Biochemist: A tyrosine on a strand of our target, an acetyltransferase from Halobacteria, meets both the N-terminal loop and the first helix of a 93-residue minibinder.

The target: MSRPTFIECDRLELKPPEEDDIEFLREGVNHPKVRQYISLFSTPYTEDRYRDELWPREHDGDNVSLLVIPNDGDFSGEPIGSVQLYPIIHTDGYANFGVWFHPKAWGEGYALEASAHLFEYGFQDLRLHRISATTMAPNEDSTSLCERLGFVHEGTARQAQFANGEYVDVERYGLLAEEWEGTSEVLET

The starting binder: MFFMMDERALNYFRLHVAVYKLLKKRYPGLTDPADIFAAFRDLYNNDREAARRIYKQARDQMRAEGIELDQKFSKQALFGSVGLDPNDPDFDD

Predicted structure:
Amino acid sequence: MSRPTFIECDRLELKPPEEDDIEFLREGVNHPKVRQYISLFSTPYTEDRYRDELWPREHDGDNVSLLVIPNDGDFSGEPIGSVQLYPIIHTDGYANFGVWFHPKAWGEGYALEASAHLFEYGFQDLRLHRISATTMAPNEDSTSLCERLGFVHEGTARQAQFANGEYVDVERYGLLAEEWEGTSEVLET
Amino acid sequence: MFFMMDERALNYFRLHVAVYKLLKKRYPGLTDPADIFAAFRDLYNNDREAARRIYKQARDQMRAEGIELDQKFSKQALFGSVGLDPNDPDFDD
Repeated sequence: MSRPTFIECDRLELKPPEEDDIEFLREGVNHPKVRQYISLFSTPYTEDRYRDELWPREHDGDNVSLLVIPNDGDFSGEPIGSVQLYPIIHTDGYANFGVWFHPKAWGEGYALEASAHLFEYGFQDLRLHRISATTMAPNEDSTSLCERLGFVHEGTARQAQFANGEYVDVERYGLLAEEWEGTSEVLET
Repeated sequence: MFFMMDERALNYFRLHVAVYKLLKKRYPGLTDPADIFAAFRDLYNNDREAARRIYKQARDQMRAEGIELDQKFSKQALFGSVGLDPNDPDFDD
């Protein structure tokens, strides 16, 4: 696949998705382990539904959605996840952060690496003032990612979402441009 | 491992889907999302009332489904992303 690289990381490249990537992306959002803590993906996505509801946001001109593609190792050249700044509110310098990885790529530090480089782009090139994120409380990997990226915990929406047969708390996070320590500092831990 | 969206971002996403589907219905010959959003920009500039009706229809559909929008956040997100004036008062409730 000849996708242009948008952001170059150490072990990864972040690249805009093309139509040939729809099946990977659609598999991800239907994957039981990916969707268990993502309420948006709680119902099945057929190809037509994916193309009508999720694919258009990849072409939304001011928002950023990128495939994560390793440049070495077992998955070299293959998409393993997606990172997003979506939506972006330019007048407020605001974006919401989203990320998911296929379970085949969990446990390798890829989420931290991809997200740190995305944030550097967001704060430096888009001149964002604030990035926000939320996570379901049982999703410990996401909580750990937010903490490692330097997010500040801002509150808990009690029992606000449903996952795995129960209502769960939703944790809210914010990161200001002045609090961003830089990609090298975040990744040295 | 997960997709992080707060409630405002999620409800904006739902609004975006509703607007996109109405635009696809209006422009059935366009299949590329970029072309469909360009057509919305053209509509906004050349027939603002028609653009307003599409936006209002999308909001009404969401309200009928019980989805509460942060209307300022959602308008700013949508209009900024597709190149419309996010402060245009003609699109306020």

What surrounds that tyrosine?

Structural biologist: It is target Y86, flanked by binder M5 and Y12. The binder's loop also pairs with the backbone of target V99, while helix 1 runs past target E53, P56 and D60. Every structure and outcome here is a computed prediction, unconfirmed by experiment.

Biochemist: What do Y20W and A77E do in the first round?

Structural biologist: They score below the start, which remains the working design. In helix 1, tryptophan keeps target P56 but loses D52. In helix 4, glutamate rests against target I89, while binder F73 loses target P87 and Y94. Either mutation could be responsible.

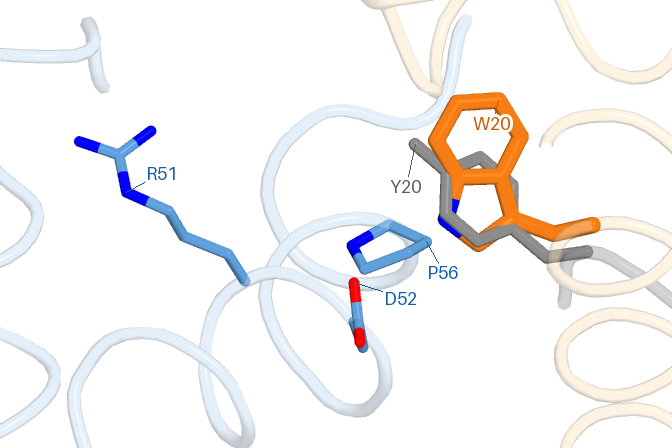
Y20W near target R51, D52 and P56, with the old side chain gray, the new one orange and target residues blue. Here and below, any dashes link polar atoms that lie close in one sampled model; the description keeps to bonds found in a majority of the models.

Biochemist: And Q71K with F73Q, in helix 4?

Structural biologist: The pair scores about level and is not kept. Position 71 has no lasting contact either way. Glutamine gives up the ring's contacts with target P87, I89 and Y94, but binder R8 gains a salt bridge to target D92, perhaps compensating.

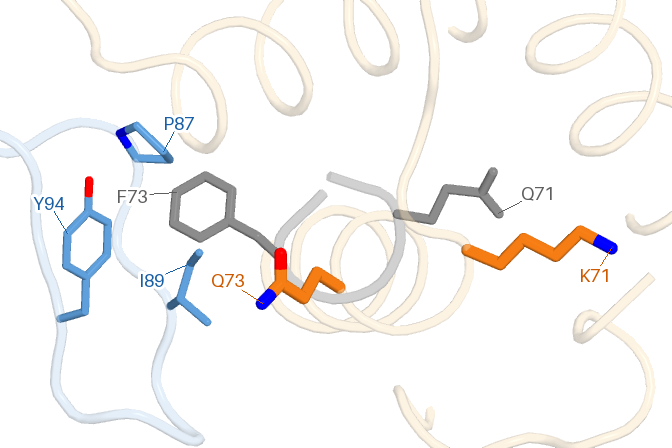
F73Q and Q71K with target P87, I89 and Y94.

Biochemist: How about F3I and A34M?

Structural biologist: Essentially no predicted change, so the start stays. In the loop, phenylalanine lies against target residues including I38, F41 and R57. Isoleucine instead faces target F97, V99 and A133, preserving the backbone bond to V99. Binder M34, in helix 2, reaches target G61.

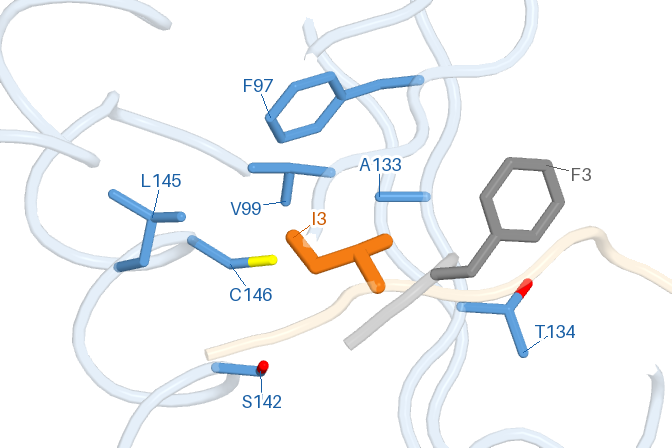
F3I among target F97, V99, A133 and C146.

Biochemist: What comes of F3M, L10Q and Q76K?

Structural biologist: A predicted gain, and all three enter the working design. Flexible methionine fits a largely nonpolar pocket lined by target F97, V99, A133, S142 and C146. Glutamine in helix 1 hydrogen-bonds to target S39, and lysine in helix 4 forms a salt bridge with target D92, where their predecessors only grazed the surface. Any of them may contribute.

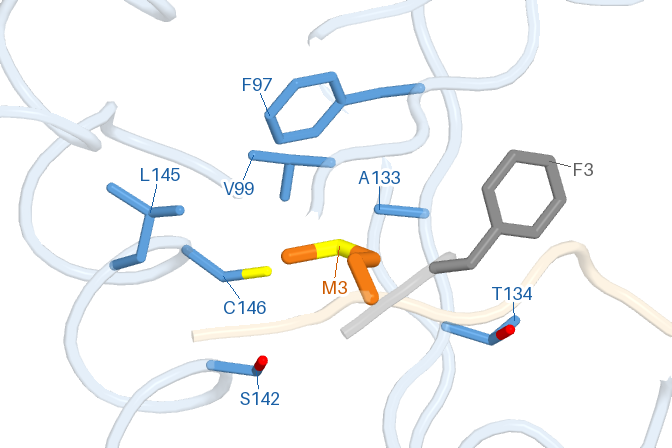
F3M among target F97, V99, A133, S142 and C146.

Biochemist: What about M4L and D6P in the loop?

Structural biologist: They are expected to hurt badly and are dropped. Position 4 loses its backbone bond to target T134 and moves toward F97 and V99, while binder M3 picks up target I38 and F41. Proline touches target N96 and T134. Its rigidity, or leucine competing for the pocket, may displace the loop.

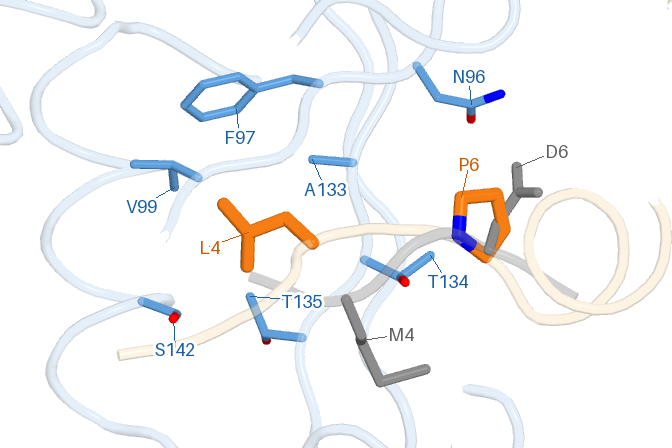
M4L and D6P with target N96, F97, V99 and T134.

Biochemist: How do M5D and A77V fare?

Structural biologist: Far below the working design. The binder cannot be placed reliably, so its new contacts are unknown. Methionine was covering target L40 and Y86, and alanine target P87 and I89. A charge on that first, nonpolar patch could be costly, but that is inference.

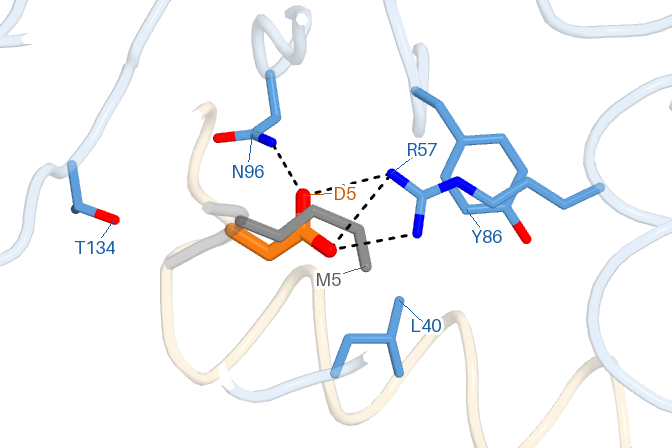
M5D with target L40, R57 and Y86.

Biochemist: And Y12R with A77T?

Structural biologist: A large predicted loss, again without a trustworthy placement. The binder's tyrosine lies on target Y86 and P87, a ring-against-ring fit that arginine may not reproduce. Branched threonine might also crowd the space alanine occupies.

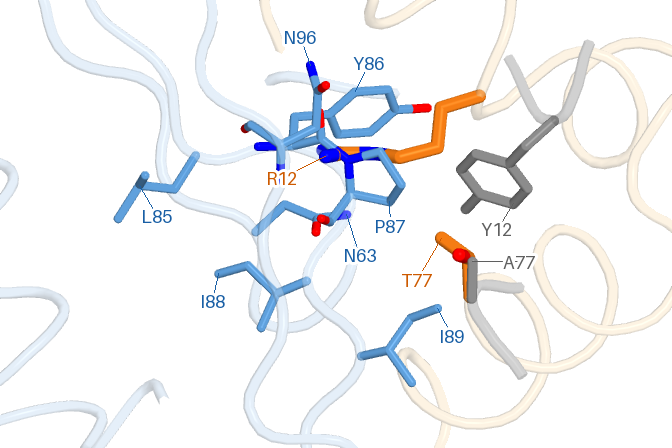
Y12R and A77T, laid onto the earlier design's pose, with target Y86, P87 and I89.

Biochemist: This round combines M5R, H16R and Y20W. What happens?

Structural biologist: It scores far below the working design. Binder R5 hydrogen-bonds to target Q84, but leaves L40 and brings its positive charge near R57. In helix 1, R16 trades histidine's contact with target P56 for salt bridges to D60 and D62, and tryptophan again loses target D52. Charge repulsion is one plausible cause.

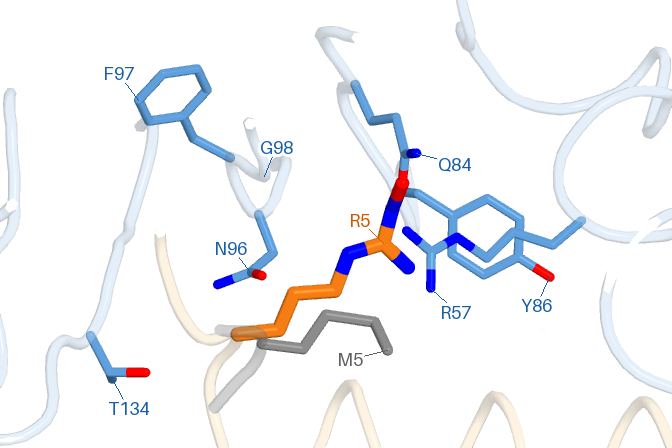
M5R beside target R57, Q84, Y86 and N96.

Biochemist: What do F37Y, K76H and A77V give?

Structural biologist: A steep predicted loss, so none is kept. Histidine bonds to the backbone of target H90 but forfeits the salt bridge to D92. Valine retains target I89 and loses P87, while position 37, in helix 2, only skims the target with either ring. A poorer fit along helix 4 may be the reason.

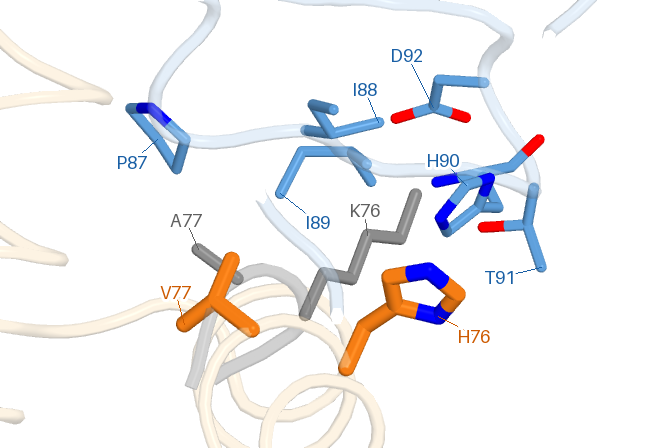
K76H and A77V with target P87, I89, H90 and D92.

Biochemist: And M4N, R59K and S81G?

Structural biologist: Together they are expected to help, and they join the working design. Methionine leaned on target T135, M136 and Q161. Asparagine hydrogen-bonds to target S39 and Q161, with its backbone held by T134, so a small amide appears to suit this polar spot. Binder H16 also gains a hydrogen bond to target Y86. Position 59 makes no stable contact and 81 hardly any, which points to M4N without isolating it.

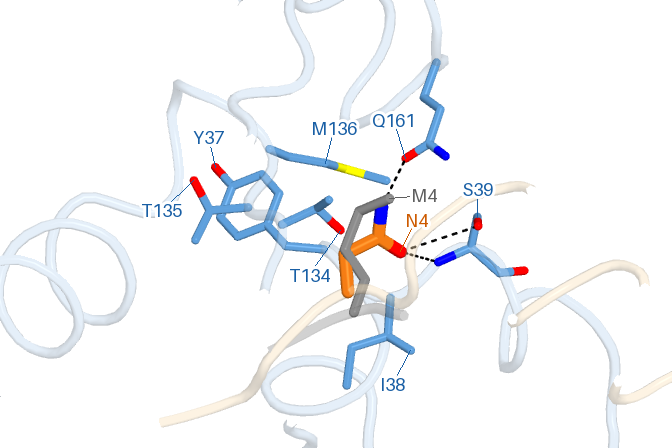
M4N among target S39, T134 and Q161.

Biochemist: Where do F2I, V17L and A77K land?

Structural biologist: Far below the working design. The loop's phenylalanine nestles among target V34, Y37, I38, W100 and W106. Isoleucine leaves that aromatic cluster for the pocket at target F97, and binder M3 and N4 both lose contacts, suggesting that the loop slips. Leucine touches target E53 as valine did. Lysine gains a salt bridge to target D62, which does not rescue the combination.

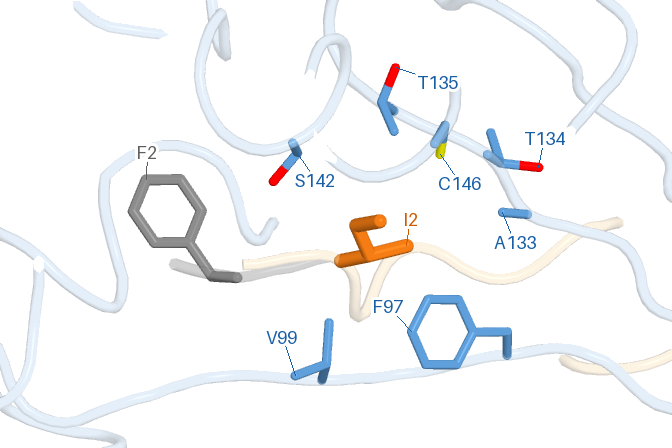
F2I with target F97, V99, T135 and S142.

Biochemist: What about F13L and F37D?

Structural biologist: They are expected to hurt considerably and are discarded. In helix 1, the smaller leucine holds target L40, R57 and Y86 but no longer reaches E53 and L54. Aspartate replaces a ring resting on target D60 with a negative charge near D60 and D62. Both lost coverage and repulsion could matter.

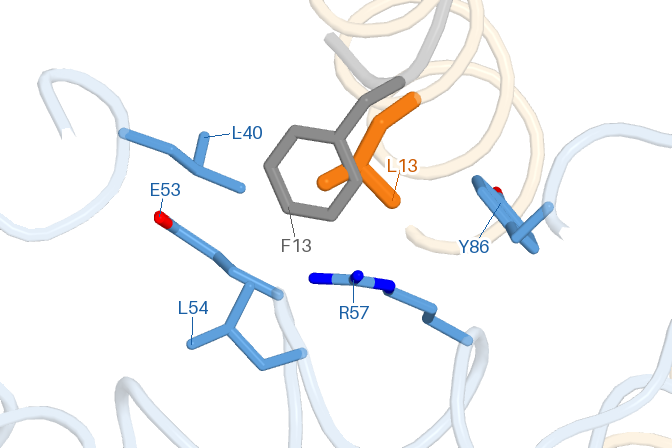
F13L with target L40, E53, L54, R57 and Y86.

Biochemist: How do M3Y and K76Y compare?

Structural biologist: They score below the working design. Binder Y3 sits by target I38, F41 and R57, much as the original phenylalanine did, which suggests that rings here fit the methionine's pocket poorly. Binder Y76 keeps target I89 but cannot form the salt bridge to D92.

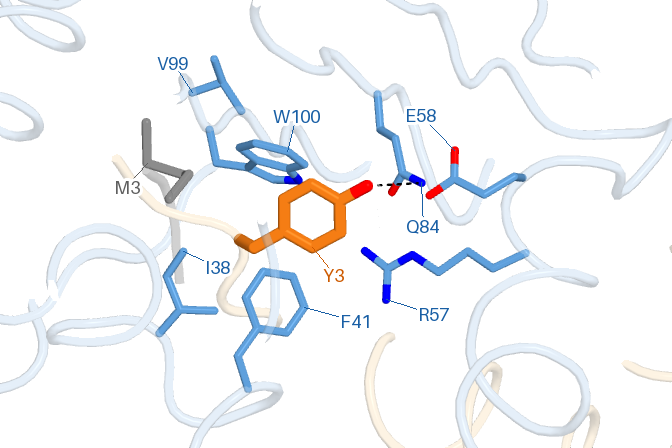
M3Y among target I38, F41, R57, Q84 and W100.

Biochemist: And N45F with K72Q?

Structural biologist: That pair scores above the working design and is carried forward. Neither position, in helices 2 and 4 respectively, makes a consistent target contact before or after. Binder M5 regains target L40, but the contacts do not really explain the gain.

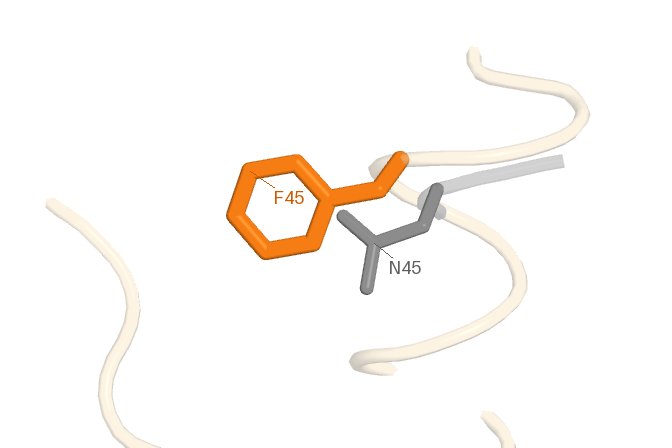
N45F, with no target residue close enough to be drawn.

Biochemist: What do R14K, H16K and Y27F do?

Structural biologist: They bring a predicted loss and are not kept. Binder K14 loses arginine's salt bridge to target E53. Binder K16 pairs with target D60 but lacks histidine's hydrogen bond to Y86, and position 27 stays off the interface. Positive charge alone may not replace the reach and shape of those side chains.

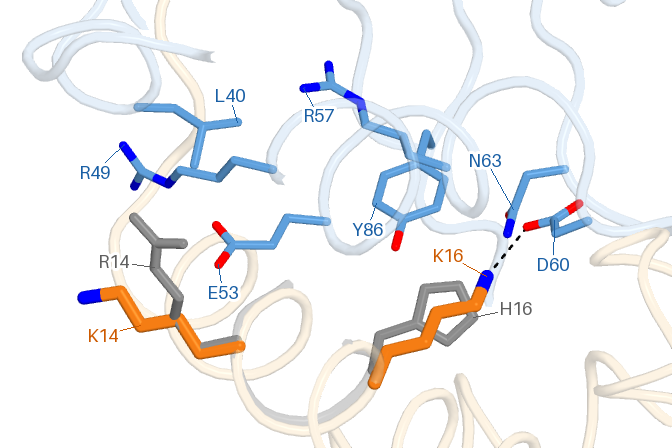
H16K and R14K with target R49, E53, D60 and Y86.

Biochemist: Which design comes out best overall?

Structural biologist: The one carrying F3M, M4N, L10Q, N45F, R59K, K72Q, Q76K and S81G. It scores far above the start, and its interface is predicted with confidence.

Its sequence: MFMNMDERAQNYFRLHVAVYKLLKKRYPGLTDPADIFAAFRDLYFNDREAARRIYKQAKDQMRAEGIELDQQFSKKALFGGVGLDPNDPDFDD

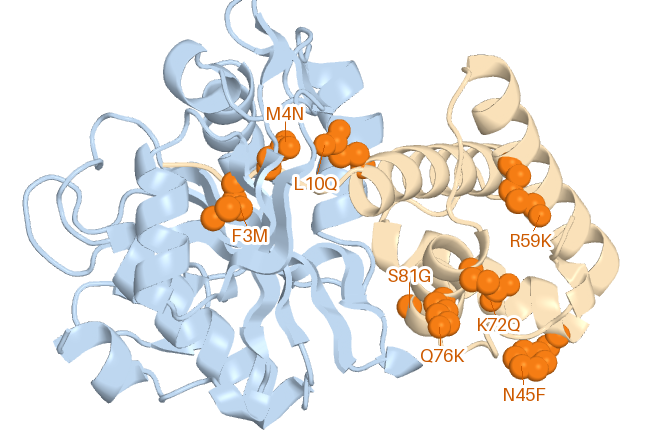
The final complex, with the target pale blue, the binder pale orange and side chains that differ from the start as orange spheres.

Biochemist: So what does this target want from a binder?

Structural biologist: The predictions favor a loop anchored by backbone bonds to target V99, F101 and T134. It carries an aromatic at 2 for the target's tryptophans, methionine at 3 for the nonpolar pocket, a small amide at 4 and a nonpolar side chain at 5. In helix 1, they favor aromatics at 12 and 13 around target Y86, histidine at 16 linking target D60 and Y86, glutamine at 10 for target S39, and basic residues facing target D52 and E53. In helix 4, lysine at 76 complements target D92.

They disfavor charge at binder position 5, an acid at 37, tryptophan at 20 and mutations that shift the loop. Every round that enlarges binder A77 also scores lower. Since the mutations always come in groups, each single-position preference remains an inference.